Editing a minibinder against a Sphingobium helix-turn-helix protein

The starting design was a 93-residue minibinder that laid its fourth helix across a helix-turn-helix protein from an unclassified Sphingobium, with the neighboring loops and fifth helix reaching to either side. All structures and binding effects here were inferred by computation, and none was observed in an experiment.

Target sequence, possibly one domain of the protein: MTRPISTDARHEHFAYCVQLFGGTTAFSRRLGIDERAIRRFINGERPIGDRLLEDTAKALRLLIAEATKAEEQIAAILQGSPTDPS

Starting binder: PPVDFSGVTNAEMVAIARAFTRRYGPPAAAELEAVGDDPIGVFAVAAGNLGLDYEPERPKPEADIRYLKYSLDDETWRRFEEVARRELRRLRA

The two are predicted to dock like this:
């Protein structure tokens, strides 16, 4: 058996996800975990386990919903602008 | 079902950590008694018994519990949740 599948991939993808939220400080506020703990996971000082990935995925789903709603509001503003006659 | 740690207080975290250490930790009662109700001290004893470093500058119980959630193996986390469920039900009744 080779090393556990996704060990390096887990760390690389976790770090990528942290950057999608805007970095360690932003991710810390999203998950409610200390920034120093996030750095330990990113630096490979602790393995990236399933519970961390599951909660990261939940946070990503919320971020996607927020982004979708924000885009919809922009679209509504642009279509419903009363000061933008054609 | 997962335990809801939203709004967990320092006192609740201390109670959980003490109950967990009493049930599953080594006989470290003197060390736990020496730290009293200090949330940092109680949690550091509990985390140290699990082989984890824990050096927060101030208590943040939800964040501290998430550190355990993401750092512990599955069986130990399940045991922590079991203890936490009972303590929170008792304290919030």
């Amino acid at each position: 058996m080779t090393r556990p599948i996704s060990t390096d991939a887990r760390h690389e993808h976790f770090a990528y996800c942290v950057q999608l939220f805007g970095g360690t400080t932003a991710f810390s506020r999203r998950l409610g975990i200390d920034e120093r703990a996030i750095r330990r996971f990113i630096n490979g000082e602790r393995p990236i386990g399933d519970r961390l990935l599951e909660d990261t995925a939940k946070a990503l789903r919320l971020l996607i919903a927020e982004a979708t709603k924000a885009e919809e509001q922009i679209a509504a503003i642009l279509q419903g602008s009363p000061t933008d006659p054609s | 079902p997962p335990v809801d740690f939203s709004g967990v207080t320092n006192a609740e975290m201390v109670a959980i950590a003490r109950a967990f250490t009493r049930r599953y930790g080594p006989p470290a009662a003197a060390e736990l008694e020496a730290v009293g109700d200090d949330p940092i001290g109680v949690f550091a004893v509990a985390a140290g018994n699990l082989g984890l470093d824990y050096e927060p500058e101030r208590p943040k119980p939800e964040a501290d519990i998430r550190y355990l959630k993401y750092s512990l193996d599955d069986e130990t986390w399940r045991r922590f949740e079991e203890v936490a469920r009972r303590e929170l039900r008792r304290l919030r009744a």

At the center, binder Y70 sat among target L31, I33, F41, R51, L52 and D55. Binder A63, R66 and Y67 covered the target's stretch from L31 to A37. On one flank, binder D53 and E55 met target R40 and R36, and on the other, binder K69, L72, D74 and W77 gathered around target R51. Each variant was compared with its parent, meaning the best design up to that point.

The first edit was R66L, in helix 4, where the arginine lay against target L31 and G32 and hydrogen bonded to the L31 backbone. Set against the parent, the variant was a stronger predicted binder, and it was carried forward. The leucine rested on target G32 and I33, suggesting that compact nonpolar packing suited this patch better than a long, charged side chain.

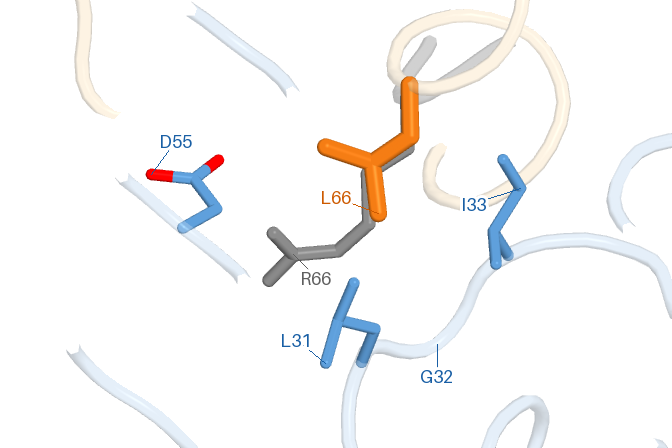
R66L beside target L31, G32, I33 and D55, with the old side chain gray, the new one orange and target residues blue. The close-ups each come from a single predicted structure, whose polar contacts are dashed; the description keeps to bonds found in a majority of the models.

K60M replaced a loop lysine that had no lasting contact with the target. Predicted affinity fell far below the parent's, and the lysine stayed. The variant could not be placed reliably on the target, so the contacts offered no explanation.

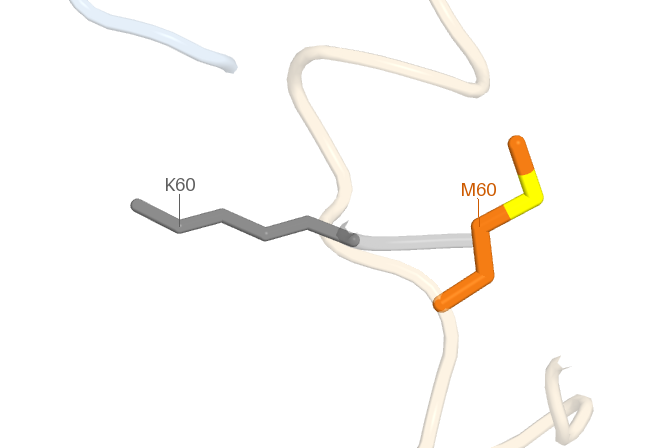
K60M laid onto the parent's pose, with no target residue near enough to draw.

S71N changed a helix 4 serine that only grazed target F41 and R46. The modelled hold on the target became looser, and the edit was dropped. The asparagine leaned on target R46 and hydrogen bonded to it, but fitting a larger polar group there may have cost more than the bond returned.

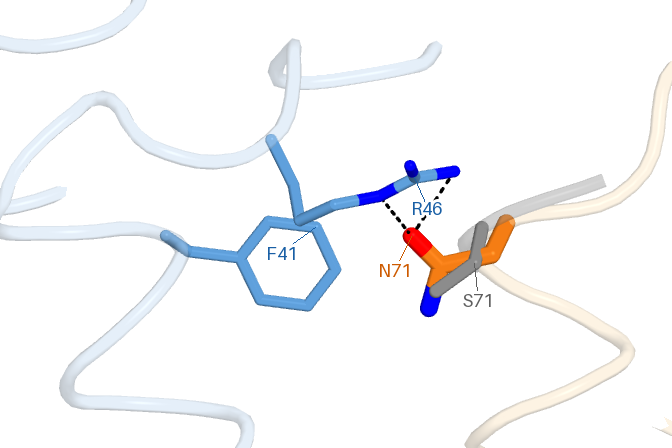
S71N with target F41 and R46.

E55W altered a loop glutamate that made a backbone hydrogen bond to target R36. This was probably a neutral change for predicted binding, and the parent was kept. The tryptophan merely brushed R36, while binder Y70 picked up packing on target L31. Small gains and losses may have cancelled.

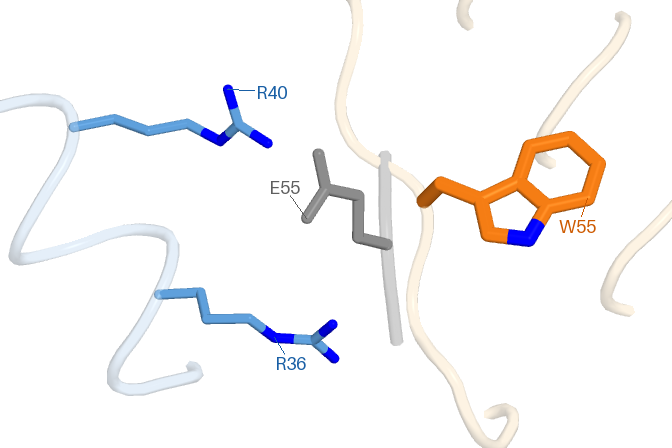
E55W with target R36 and R40.

K69Q replaced a helix 4 lysine that formed a salt bridge with target D55 and met target R51 through packing and a backbone hydrogen bond. Honestly, the prediction looked like a big step backward, and the edit was discarded. No dependable bound arrangement emerged. Losing the positive charge opposite D55 probably contributed.

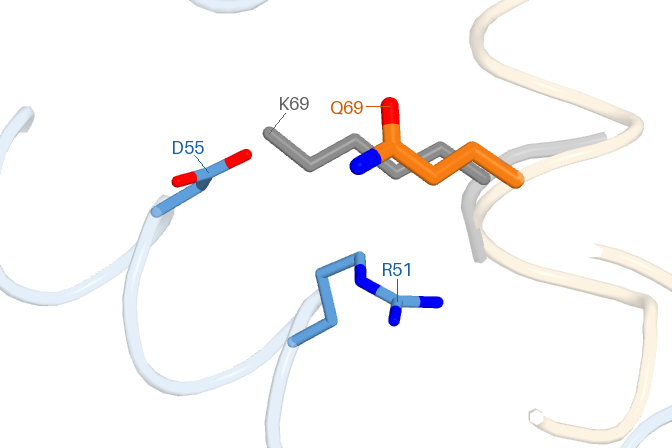
K69Q with target R51 and D55.

L50Q changed a helix 3 leucine with no persistent target contact. It left the design a stronger binder in the prediction and joined R66L in the parent. The glutamine made no persistent contact either, but binder Y54 gained packing on target A37, as did binder Y70 on target L31. The benefit was presumably indirect, perhaps through how the loop after helix 3 settled.

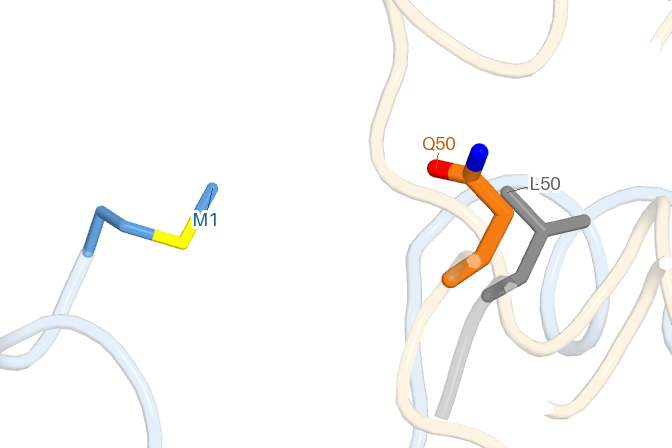
L50Q with target M1.

S71N was then tried on this new parent, whose serine still only skimmed target F41 and R46. The variant was computed to bind more weakly and was set aside. The asparagine packed against F41 and hydrogen bonded to R46. Binder Y67 traded its packing on target R40 for a hydrogen bond, binder Y54 left target A37, and binder E57 lost its salt bridge to target R36. The local gains apparently came at the expense of contacts farther away.

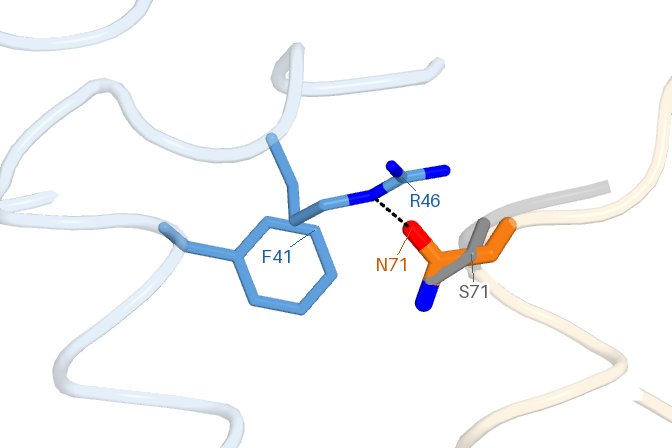
S71N on the updated parent, with target F41 and R46.

V42A trimmed a helix 3 valine that did not steadily touch the target. Expected affinity was greatly diminished, so the valine remained. The alanine was also out of contact, yet binder D53 and E55 lost their backbone hydrogen bonds to target R40 and R36, and binder Y54 came off target A37. The valine may have supported the part of the fold that positioned this loop.

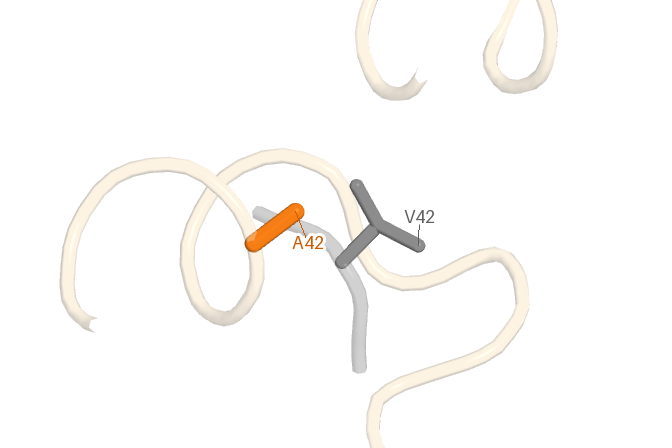
V42A, with no target residue near enough to draw.

P56E replaced a loop proline in glancing contact with target R36. The predicted effect was a looser hold, and the edit was not kept. The glutamate found no stable partner despite the target's arginines, and the binder lost the D53 backbone bond to target R40 and the Y54 packing on target A37. Proline's stiffness probably helped shape the loop.

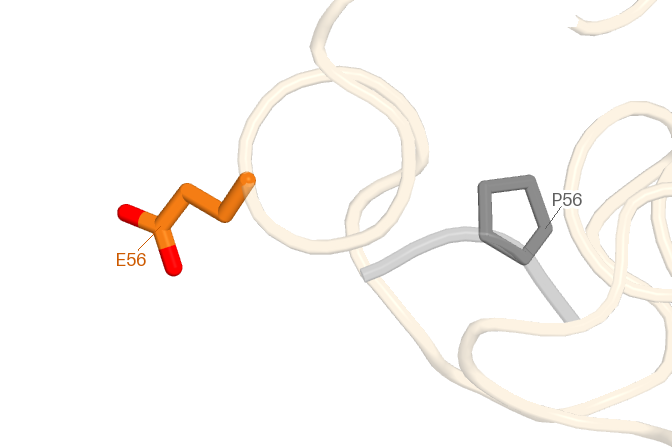
P56E with the parent laid onto the new pose and no target residue within drawing range.

Y70S changed the helix 4 tyrosine that nestled among target L31, I33, F41, R51, L52 and D55 and hydrogen bonded to D55. The calculation marked it as a much worse binder, and the tyrosine stayed. No convincing docked position was found. Serine retained a hydroxyl but was presumably too short to fill the largely hydrophobic pocket or reach D55.

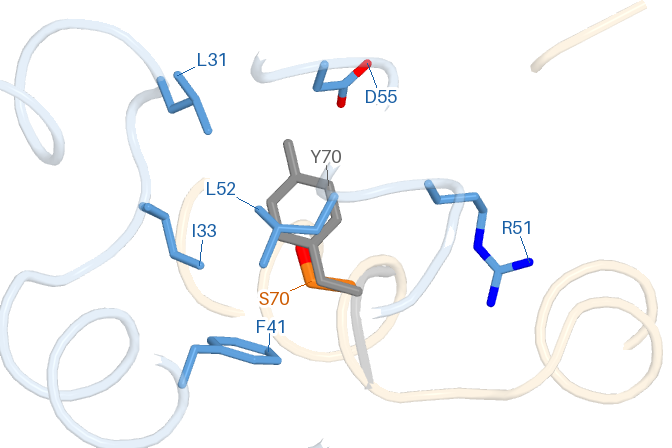
Y70S laid onto the parent's pose, with target L31, I33, F41, R51, L52 and D55.

E57A replaced a loop glutamate that lay along target R36 and formed a salt bridge with it. This one looked like a large setback in the modelling and was dropped. The alanine held no steady contact, and binder E55, A63 and Y70 lost their respective contacts with target R36, I33 and L31. The charge pair had likely helped seat both the loop and the adjoining helix.

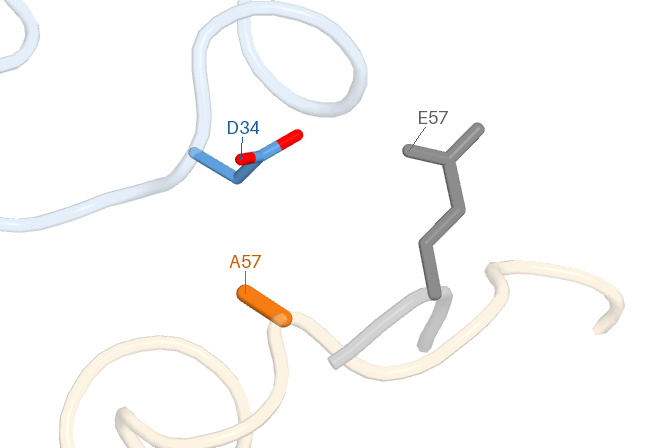
E57A with the parent laid onto the new pose, showing target D34.

L72Y changed the loop leucine just after helix 4, which made a backbone hydrogen bond to target R51. It left the design a weaker predicted binder and was not adopted. The tyrosine preserved that bond, but binder Y54 slipped off target A37 and binder Y70 off target L31. The larger ring may have shifted how the binder sat.

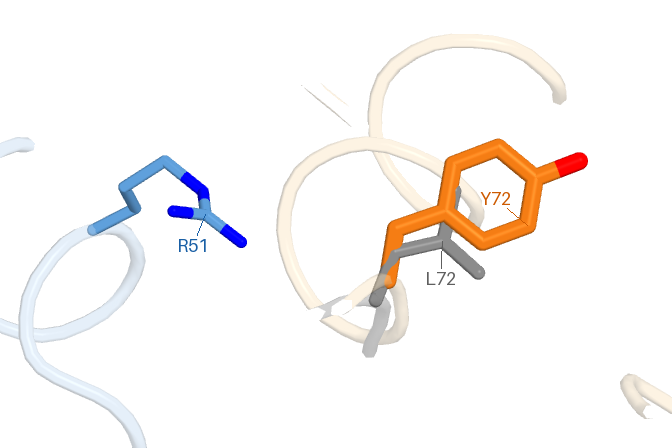
L72Y with target R51.

Y54Q replaced a loop tyrosine resting on target A37 and R40. Compared with the parent, the variant was a far weaker computed binder, so the tyrosine was retained. The glutamine made no lasting contact, and binder D53, E55 and E57 lost their polar links to target R40 and R36. The ring probably braced the whole loop against that target helix.

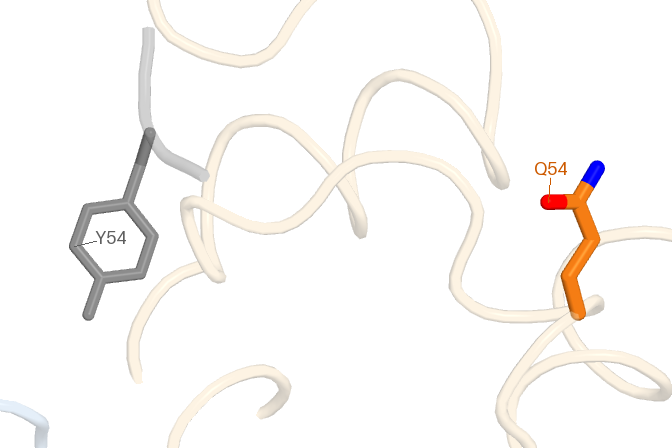
Y54Q with the parent laid onto the new pose and no target residue close enough to show.

Y67E changed a helix 4 tyrosine that covered target A37, R40 and F41. Predicted affinity dropped sharply, and the parent stood. The variant had no trustworthy placement on the target. Although glutamate could in principle pair with R40, this surface seemed to need a broad ring over its nonpolar parts.

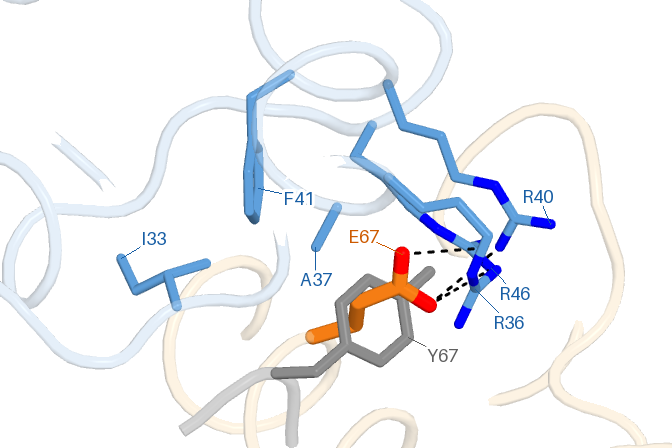
Y67E with target I33, R36, A37, R40, F41 and R46.

A63S added a hydroxyl to a helix 4 alanine that touched target I33. The modelled hold became tighter, and the edit was carried forward with L50Q+R66L. The serine packed against target I33 and D34 and hydrogen bonded to the D34 backbone. Binder K60 gained a salt bridge to D34, although binder Y70 lost touch with target L31. A small hydroxyl apparently could satisfy the target backbone without crowding it.

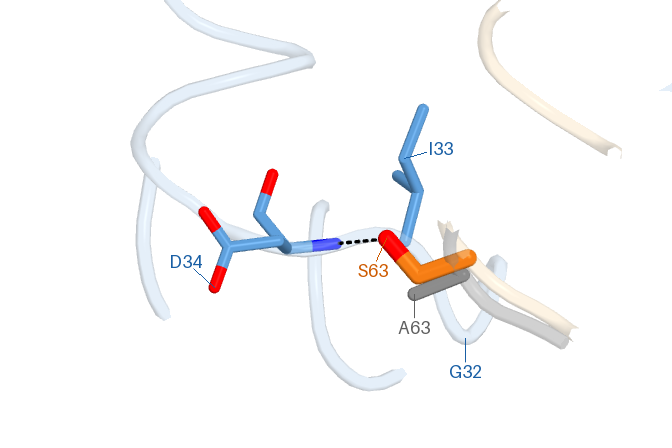
A63S with target G32, I33 and D34.

K69P put proline in place of the lysine that paired with target D55 and held target R51 by packing and a backbone hydrogen bond. The prediction was a much worse binder, and the edit was rejected. No reliable complex was obtained. Proline removed the charge and, lacking a backbone NH, may also have distorted helix 4 right beside Y70.

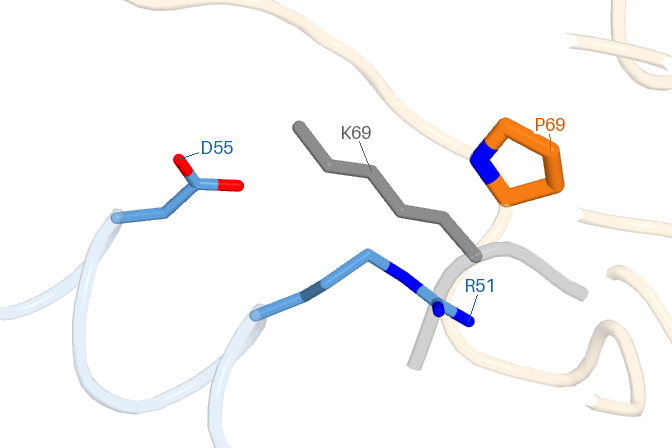
K69P with target R51 and D55.

S63E replaced the serine that sat against target I33 and D34 and bonded to the D34 backbone. Frankly, the computed result looked like a long step backward, and serine stayed. The glutamate kept the backbone bond and packed against target G32 and I33, but brought its negative charge close to D34. Binder K60 lost its salt bridge and binder Y67 its packing on target R40, though binder Y70 regained target L31. Charge repulsion was the likeliest cause.

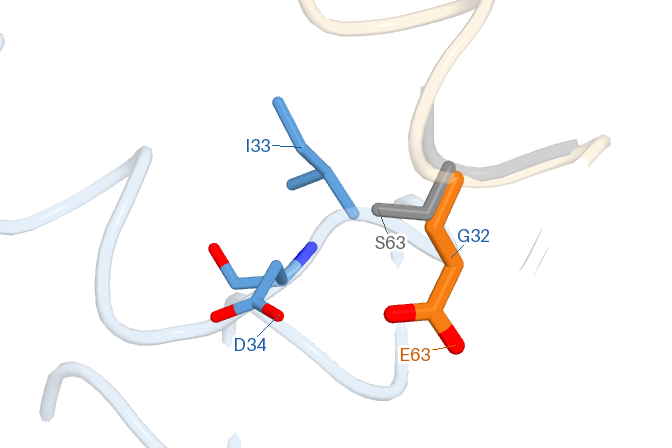
S63E with target G32, I33 and D34.

K69Y put an aromatic ring in place of the lysine that engaged target R51 and D55. It left the design a weaker binder by prediction and was not kept. The tyrosine preserved the packing and backbone bond with R51, and binder Y70 regained target L31, but the D55 salt bridge was gone. The retained packing may explain why tyrosine cost less than glutamine or proline, while all three pointed to the value of the positive charge.

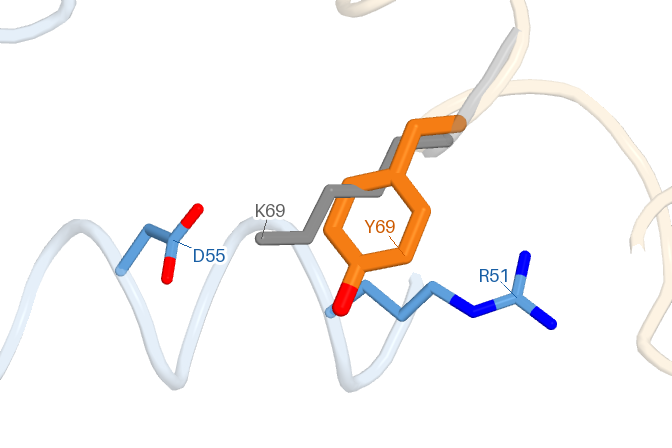
K69Y with target R51 and D55.

The best design overall was L50Q+A63S+R66L, which was predicted to bind far better than the start and had a confidently modelled interface.

Final binder: PPVDFSGVTNAEMVAIARAFTRRYGPPAAAELEAVGDDPIGVFAVAAGNQGLDYEPERPKPESDILYLKYSLDDETWRRFEEVARRELRRLRA

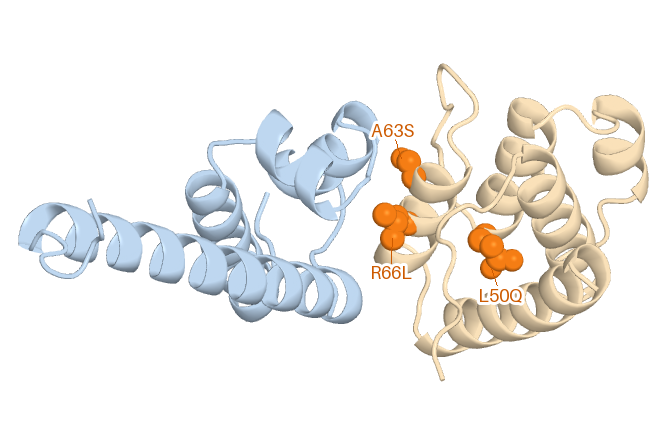
The final complex, with the target pale blue, the binder pale orange and the side chains of L50Q+A63S+R66L as orange spheres.

For this target, the predictions favored an aromatic center on helix 4, with binder Y70 in the pocket around target I33, F41 and L52, and binder Y67 over target A37, R40 and F41. Beside target I33 they preferred a nonpolar leucine at binder position 66 and a small hydrogen-bonding serine at 63. Complementary charges lined the edges, pairing binder K69 with target D55 and binder E57 with target R36. Binder K60 also paired with target D34, while binder D74 and W77, which were never varied, met target R51.

The predictions also favored a well-supported binder loop from D53 to E57, with a ring at 54, proline at 56, and valine at 42 and glutamine at 50 in the preceding helix. They argued against acidic residues at binder positions 63 and 67, losing the lysine at 60 or 69, shrinking the interface tyrosines, and the bulkier replacements tried at 71 and 72, even where a new hydrogen bond appeared.